# Mutating a minibinder against a Bacillus cereus tRNA methyltransferase

The target was tRNA (guanine-N(7)-)-methyltransferase from Bacillus cereus. Its site comprised a helix bearing both acidic and hydrophobic side chains, together with neighbouring strands and loops.

Target sequence: MRLRHKPYAMDRINEYSHIVIGNPEERAGNWKEVFGNEQPIHIEVGTGRGRFMYDMAKANPHINYIGIEKFTSVVVDALDKLIEEELPNLKLINKDAEDLTVFFAKGEIDRVYLNFSDPWPKKRHTKRRLTYKTFLRNYEEVLVEGGEIHFKTDNQGLFEYSLMSMAEYGMLLTYLSLDLHNSDFEGNIMTEYEEKFSSKGHRIYRVEAKYRTEPMQ

Starting 68-residue minibinder: MTAEELLRIIEGSPFLSPPVRDALYEILAQINNGNDEEAAVKIVERILEYRREEEERYRRRRDDDDDD

The predicted pose of the binder on its target:
Amino acid sequence: MRLRHKPYAMDRINEYSHIVIGNPEERAGNWKEVFGNEQPIHIEVGTGRGRFMYDMAKANPHINYIGIEKFTSVVVDALDKLIEEELPNLKLINKDAEDLTVFFAKGEIDRVYLNFSDPWPKKRHTKRRLTYKTFLRNYEEVLVEGGEIHFKTDNQGLFEYSLMSMAEYGMLLTYLSLDLHNSDFEGNIMTEYEEKFSSKGHRIYRVEAKYRTEPMQ
Amino acid sequence: MTAEELLRIIEGSPFLSPPVRDALYEILAQINNGNDEEAAVKIVERILEYRREEEERYRRRRDDDDDD
């Protein structure tokens, strides 16, 4: 059965503006004030129902987390979890993440997570992929110098594309797994999607890539 | 195709930029880290196929310009 959250979703979000930050474009350069500390800030683009960000924030109380999700009804599901057990180091943004430089100042973010993003398998939709070069450029702008992207997917075609896009952009691949759940990788925190589909036999691919601090020759 | 054959193709491909070549080497190195050889080989094959398709598009575009 489909959930019907849309009629009340914005009223609920506005009620909890200390969790779902309204007008995030007015906070660029000031996110540490929003959290009330100087801790590093990690973000997830396309946070969905927020399980990954919630589990990360709970496991890492000395890191601030921001989950970004454009679909309001999905953000409400993430918000409802935080109302039950609030984490002061986790905030949400209900906005399209096409241009992160609208929300964050240069160098304000310490890490970007991309988990199970839409693959957009048709070539004409390449520019919609979150690892397309314009997205990689926006991530570089908001990330600290030499900052990292952590990327997981079960879609082989998206993973192949993303490796190539990151390499062509000049990023350094610092970790790579073609079968994460059968690797020696420690400390993996699963998304809700990851738990469901890895239990069904889906192979999970993972890459960590960092921006170079010197121009490529 | 085998991993050895792919290594020779990667090394002998003058149109692969150094960062792309390094990325392909890293993918094949996953075999030595216990990852599935079949998966690594398939990913490298698909990336090389993608690069061949881009080269064919570039060649077709030049042919069209010459006809003008």

Binder helix 2 lay against target L163, A167, L173 and L176, while helix 3 ran past target E160, M164 and E168. Below, residues belong to the binder unless marked as the target's. All structures and outcomes here were predicted by a model, and none was measured.

## 1. A23S and L24H

If the binder carried A23S and L24H, it was predicted to bind less strongly than the starting design. A23 had rested against target L173, while L24 had no consistent contact. The candidate could not be placed reliably. A polar serine may have suited that leucine poorly, but neither mutation was tested alone.

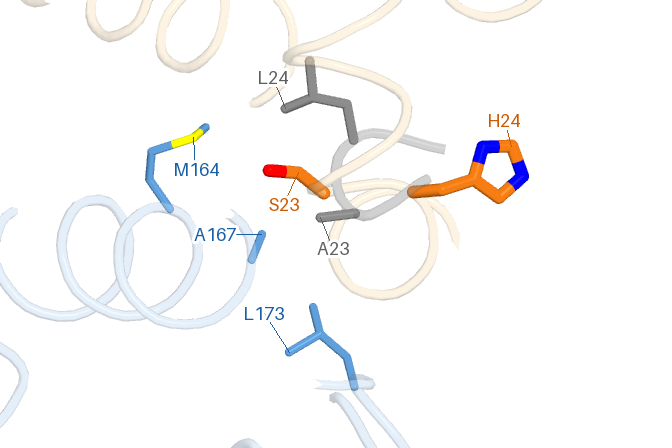
A23S and L24H laid onto the earlier pose, with old side chains gray, new ones orange, and target M164, A167 and L173 blue. Each close-up shows one of several predicted models, with close polar atoms joined by dashes; some don't hold up in repeat predictions, and the text doesn't count them.

## 2. R46K and R51Q

R46K with R51Q: predicted binding deteriorated versus the starting design. R46 had formed a salt bridge with target E160, and R51 another with target E168. No dependable pose emerged, so weakened charge pairing was only a possible explanation.

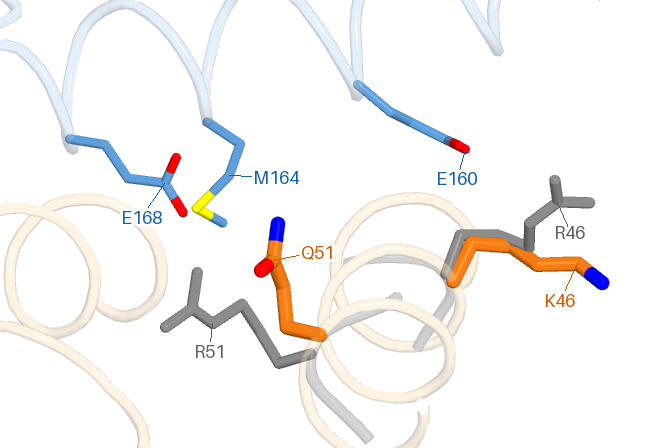
R46K and R51Q laid onto the earlier pose, beside target E160, M164 and E168.

## 3. R46K

R46K alone seemed to diminish predicted affinity, and the starting design stayed. The candidate's placement was uncertain. Since lysine kept the positive charge, arginine's longer reach and broad guanidinium group probably mattered for packing and pairing with target E160.

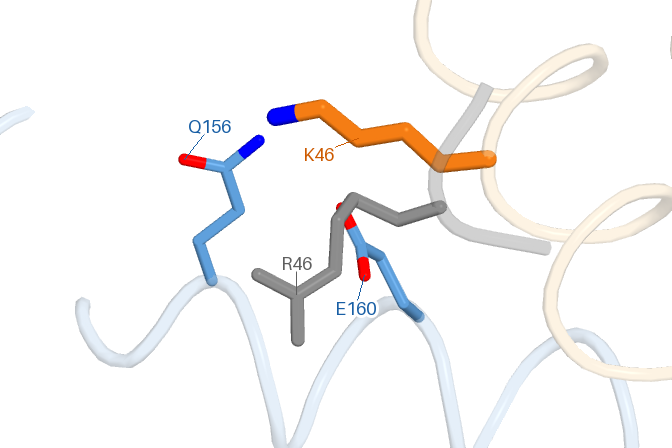
R46K with target Q156 and E160.

## 4. P19M and V20I

Should P19M and V20I be made, recognition of the target was expected to deteriorate. P19 had touched target M216, and V20 had lain against target A167 and E168. Both replacements were larger and still hydrophobic, but without a reliable pose the contacts could not explain the decline.

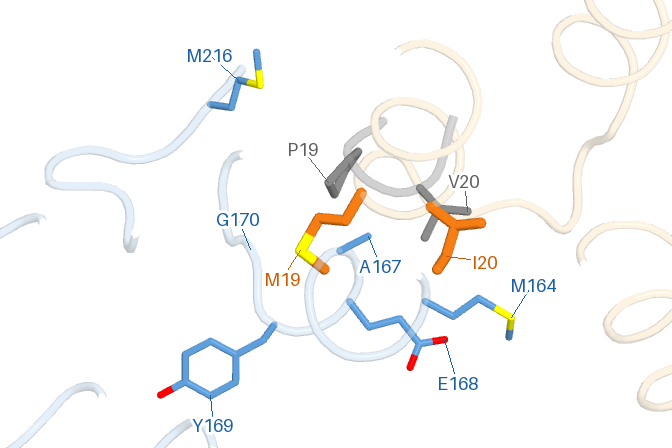
P19M and V20I among target M164, A167, E168 and M216.

## 5. P19Y

If given P19Y, the binder was predicted to bind more strongly, and this candidate became the best design so far. Where proline had met target M216, tyrosine lay against target G170 and R212. Its flat ring plausibly suited the exposed backbone at glycine and the long arginine side chain. Elsewhere, I43 gained contact with target F159 and L163.

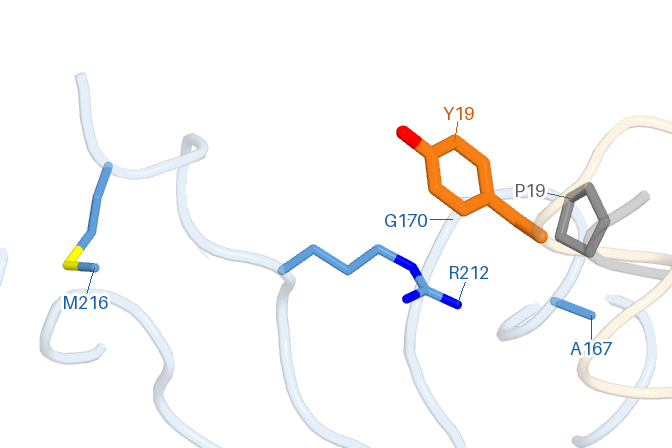
P19Y with target A167, G170, R212 and M216.

## 6. Y19P and D36N

Y19P with D36N: modelled binding deteriorated sharply versus the best design so far. The mutations removed the ring contacting target G170 and R212 and neutralized the aspartate paired with target R203. No trustworthy pose remained. Undoing the tyrosine's gain probably contributed, while the effect of D36N was not isolated.

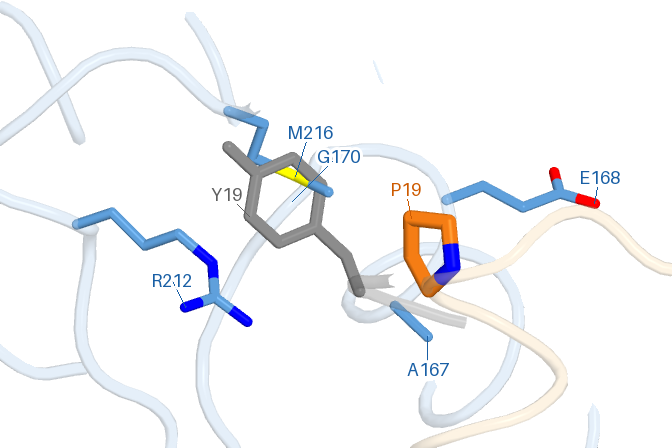
Y19P near target G170, R212 and M216.

## 7. K42D and R51M

K42D and R51M appeared to diminish computed affinity greatly. K42 had only grazed target Q156 and E160, whereas R51 had packed and paired with target E168. The binding geometry was unresolved, but removing positive charges and adding a negative one beside an acidic helix was a plausible cause.

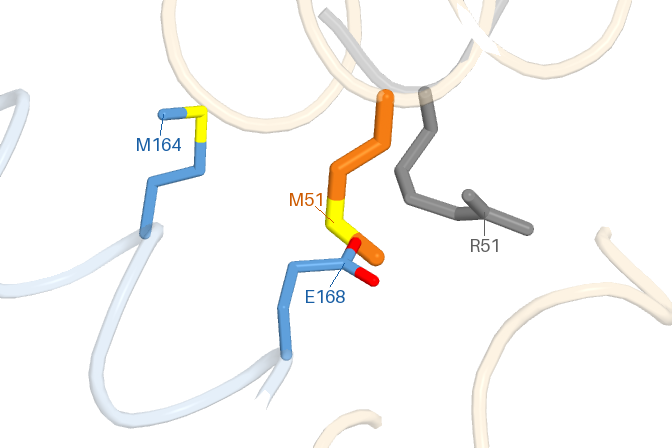
R51M laid onto the earlier pose, near target M164 and E168.

## 8. Y19H

Were Y19H made, recognition was predicted to deteriorate. Histidine still lay against target G170 and R212 and even added a hydrogen bond to that arginine. However, D22 lost its salt bridge to target R212, and I43 lost contact with target L163. The new hydrogen bond apparently did not repay those losses and the smaller ring.

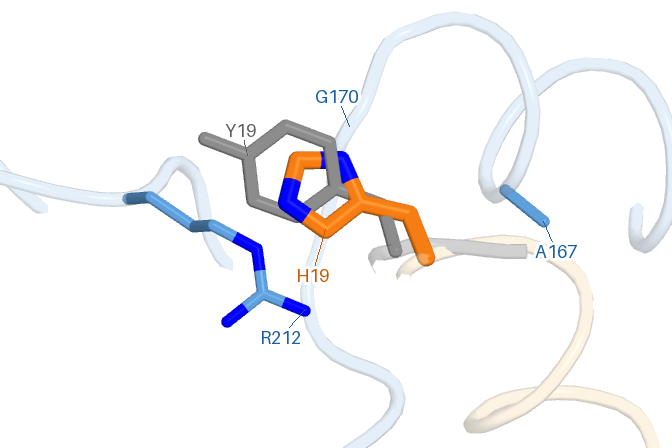
Y19H with target A167, G170 and R212.

## 9. Y19G, A39M, A40L and E53L

If the binder took Y19G, A39M, A40L and E53L, it was expected to bind far less strongly. Both alanines had brushed target L178, and E53 had no lasting contact. The candidate had no credible placement. Deleting the Y19 ring was a likely cost, though crowding by the larger residues at 39 and 40 was also possible.

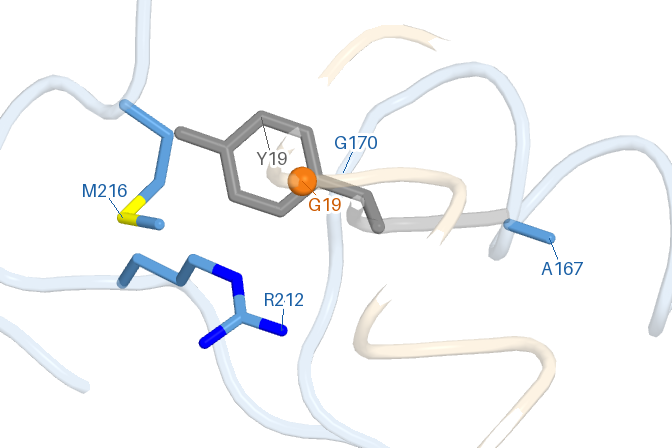
Y19G with target A167, G170, R212 and M216.

## 10. A39V and L48I

A39V with L48I: predicted binding improved greatly over the best design so far, and both were carried forward alongside Y19. A39 had scarcely reached target L178 and R203, but valine packed against the leucine. Q30 gained contact with target L178 and R51 with target M164, while I43 traded target F159 and L163 for target Q156.

Position 48 had no consistent target contact before or after. Valine filling a small hydrophobic gap was the simplest reading, but an indirect effect of L48I could not be excluded.

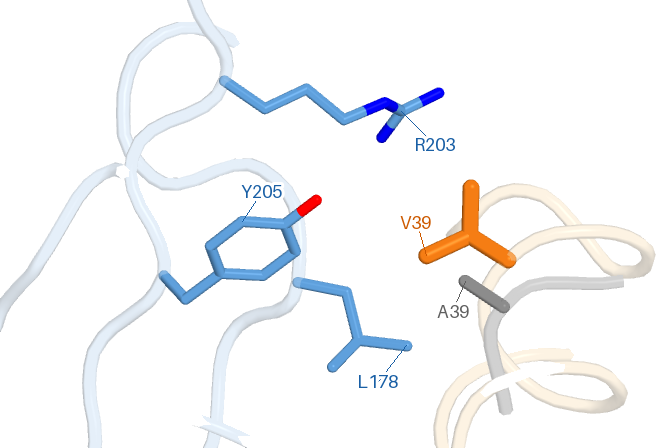
A39V with target L178, R203 and Y205.

## 11. D36E and R51W

D36E and R51W seemed to cut modelled affinity severely. D36 had paired with target R203, and R51 had lain across target M164 while pairing with target E168. No reliable complex emerged. Glutamate preserved the charge at 36, so suspicion fell more on the bulky, neutral tryptophan, although the effects were not separated.

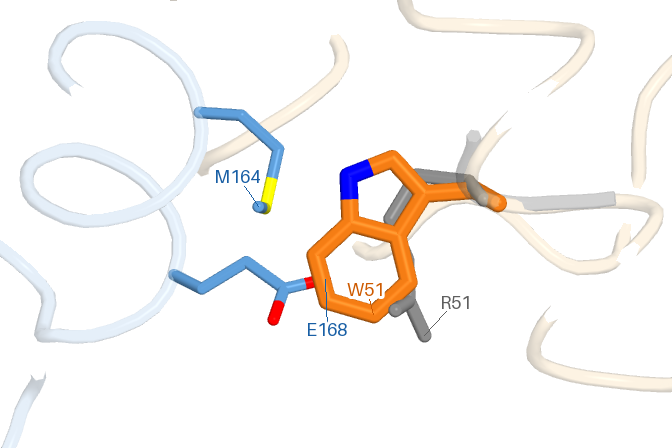
R51W laid onto the earlier pose, beside target M164 and E168.

## 12. Q30V, K42H, I43Y and Y50K

Should Q30V, K42H, I43Y and Y50K be made, recognition was expected to deteriorate greatly. V30 kept the packing against target L176 and L178, and H42 lost the lysine's marginal contacts. Y43 added a hydrogen bond to the backbone of target Q156 and reached target L178. K50 exchanged packing on target M164 for a salt bridge with target E160.

Meanwhile, V20 lost target A167 and E168, and A23 lost target L173. The new polar contacts may have come at the cost of seating helix 2 properly.

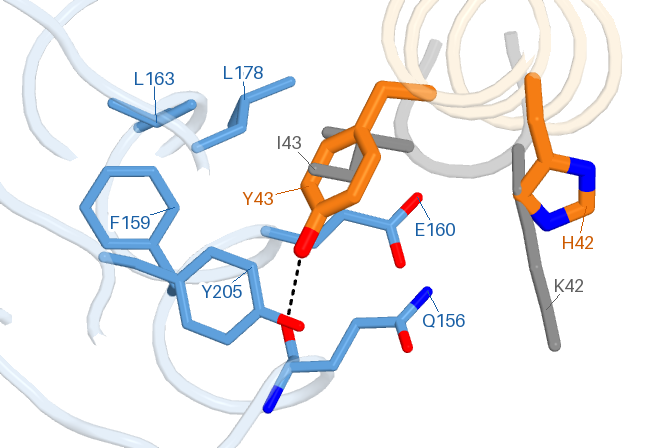
I43Y and K42H among target Q156, E160, L163 and L178.

## 13. N35T and Y50W

If N35T and Y50W were introduced, the binder was predicted to bind much less strongly. Loop residue N35 had touched target L178 and hydrogen-bonded to its backbone, and Y50 had covered target M164. Threonine might have missed that bond, or tryptophan might have been too large, but the pose was too uncertain to tell.

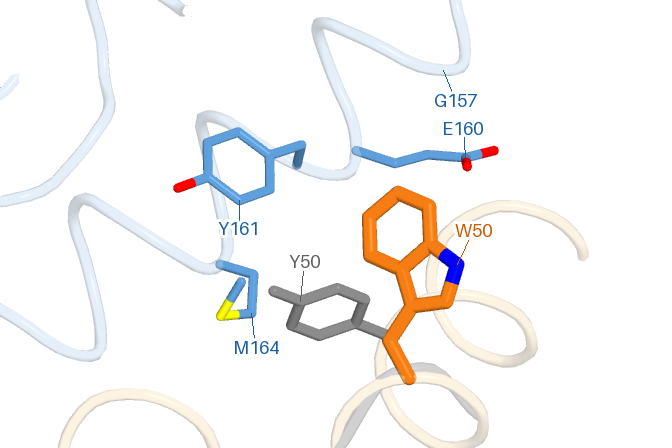
Y50W laid onto the earlier pose, near target E160, Y161 and M164.

## 14. A23V, D36N, R51Q and E54K

A23V, D36N, R51Q and E54K: computed binding improved over the best design so far, and all four were kept. V23 retained target L173 and also reached target L163 and A167, covering more hydrophobic surface. N36 replaced the salt bridge to target R203 with a hydrogen bond and packed against target L178. Q51 gave up arginine's packing and charge but hydrogen-bonded to target E168, while position 54 switched its salt bridge from target K123 to target E168.

Hydrogen bonds also formed from Q30 to the backbone of target L176 and from the N35 backbone to target R203. V20 stopped packing against target E168, as did N35 against target L178. K54 may have taken over the role of R51, though no single mutation could be credited.

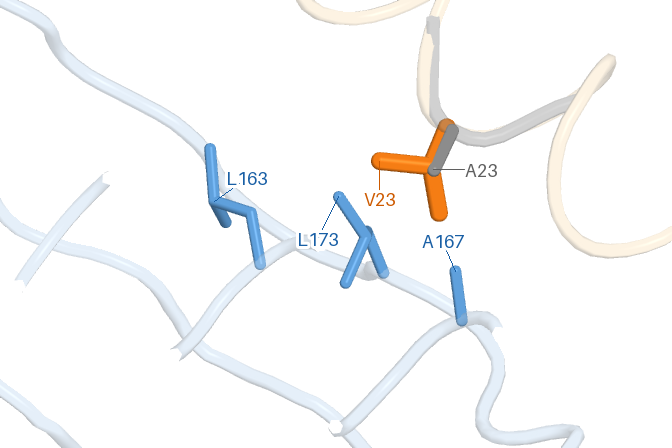
A23V with target L163, A167 and L173.

## 15. V20A and I47F

V20A and I47F appeared to diminish predicted affinity sharply. A20 hardly reached target A167, where valine had packed, while F47 kept target M164 and extended to that alanine. The N35 backbone and V39 both lost their contacts with target R203. The larger ring seemingly could not substitute for valine and may have shifted the binder.

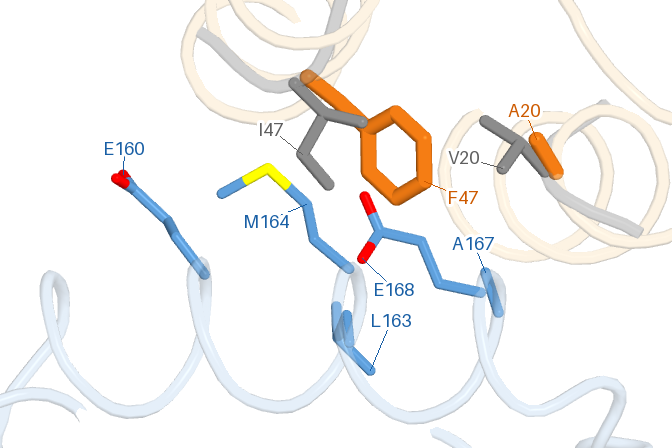
V20A and I47F near target L163, M164 and A167.

## 16. V20A, D22E, Y50K and K54S

Were V20A, D22E, Y50K and K54S made, recognition was predicted to deteriorate steeply. E22 preserved the salt bridge to target R212, but A20 left target A167, which Y19 now touched, and only grazed target M164. K50 again abandoned target M164 to pair with target E160. Both S54 and Q51 lost their links to target E168, and the N35 backbone lost target R203. Thinner packing and the missing polar links probably outweighed the new salt bridge.

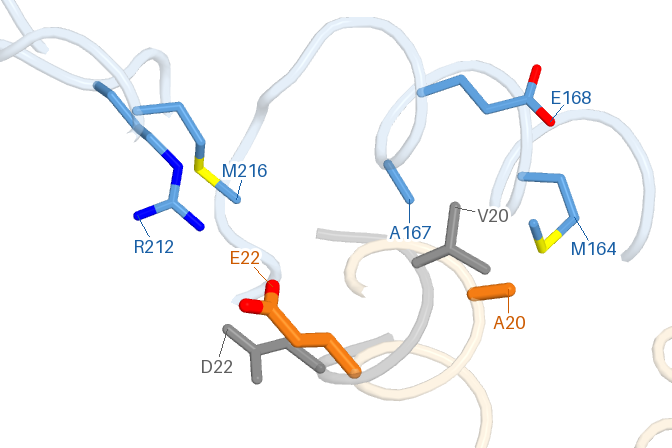
D22E and V20A with target M164, A167, E168 and R212.

## 17. E26S, I43K, I47V and K54R

If the binder carried E26S, I43K, I47V and K54R, it was expected to bind far less strongly. E26 had skimmed target L173 and L176, I43 had packed against target Q156 and E160, I47 had met target M164, and K54 had paired with target E168. No convincing pose was found. Burying a charge at 43 and shortening 47 were plausible but unseparated causes.

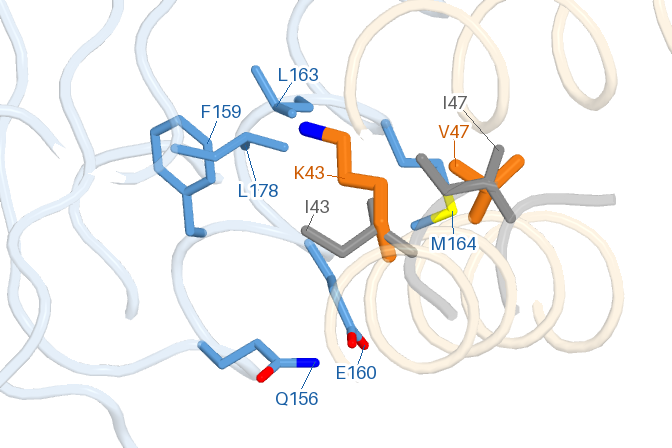
I43K and I47V laid onto the earlier pose, among target Q156, E160, M164 and L178.

## 18. N36F and Y50A

N36F with Y50A: modelled binding deteriorated greatly versus the best design so far. F36 lay against target L178 and D179 but could not keep the hydrogen bond to target R203, which also lost its contacts with N35 and V39. A50 scarcely reached target M164. Losses in both regions probably contributed.

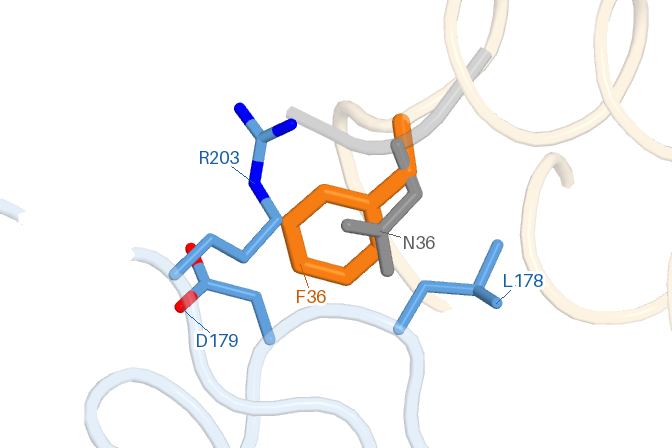
N36F with target L178, D179 and R203.

## The best design

Candidate 14 was the best overall, with a confidently modelled interface and far better predicted binding than the start. It carried P19Y, A23V, D36N, A39V, L48I, R51Q and E54K.

Final sequence: MTAEELLRIIEGSPFLSPYVRDVLYEILAQINNGNNEEVAVKIVERIIEYQREKEERYRRRRDDDDDD

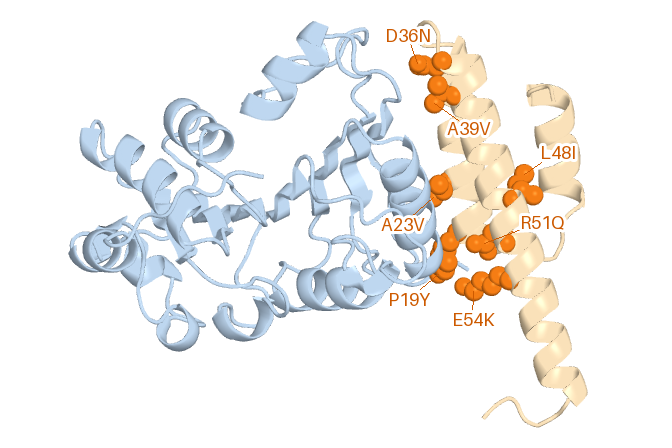
The whole final complex, with the target pale blue, the binder pale orange and side chains differing from the start as orange spheres.

## What this target wants from a binder

The predictions favored closely fitted hydrophobic side chains: V20, V23 and I27 across target A167, L173, L163 and L176, V39 near target L178 and R203, I43 against target Q156 and E160, and I47 and Y50 over target M164. At 19, beside target G170 and R212, they preferred tyrosine to proline or histidine.

Around that core, they favored arginine at 46 for target E160, a positive partner for target E168 (K54, supported by Q51), and an acid at 22 for target R212. Hydrogen bonds completed the interface, from Q30 to the backbone of target L176 and from N36 and the N35 backbone to target R203.

They disfavored lysine at 46 and candidates that shrank V20, replaced I43, I47 or Y50, or left target E168 or R203 unpartnered. Only positions 19 and 46 were tested alone, so the other preferences were inferred from contacts and combined mutations.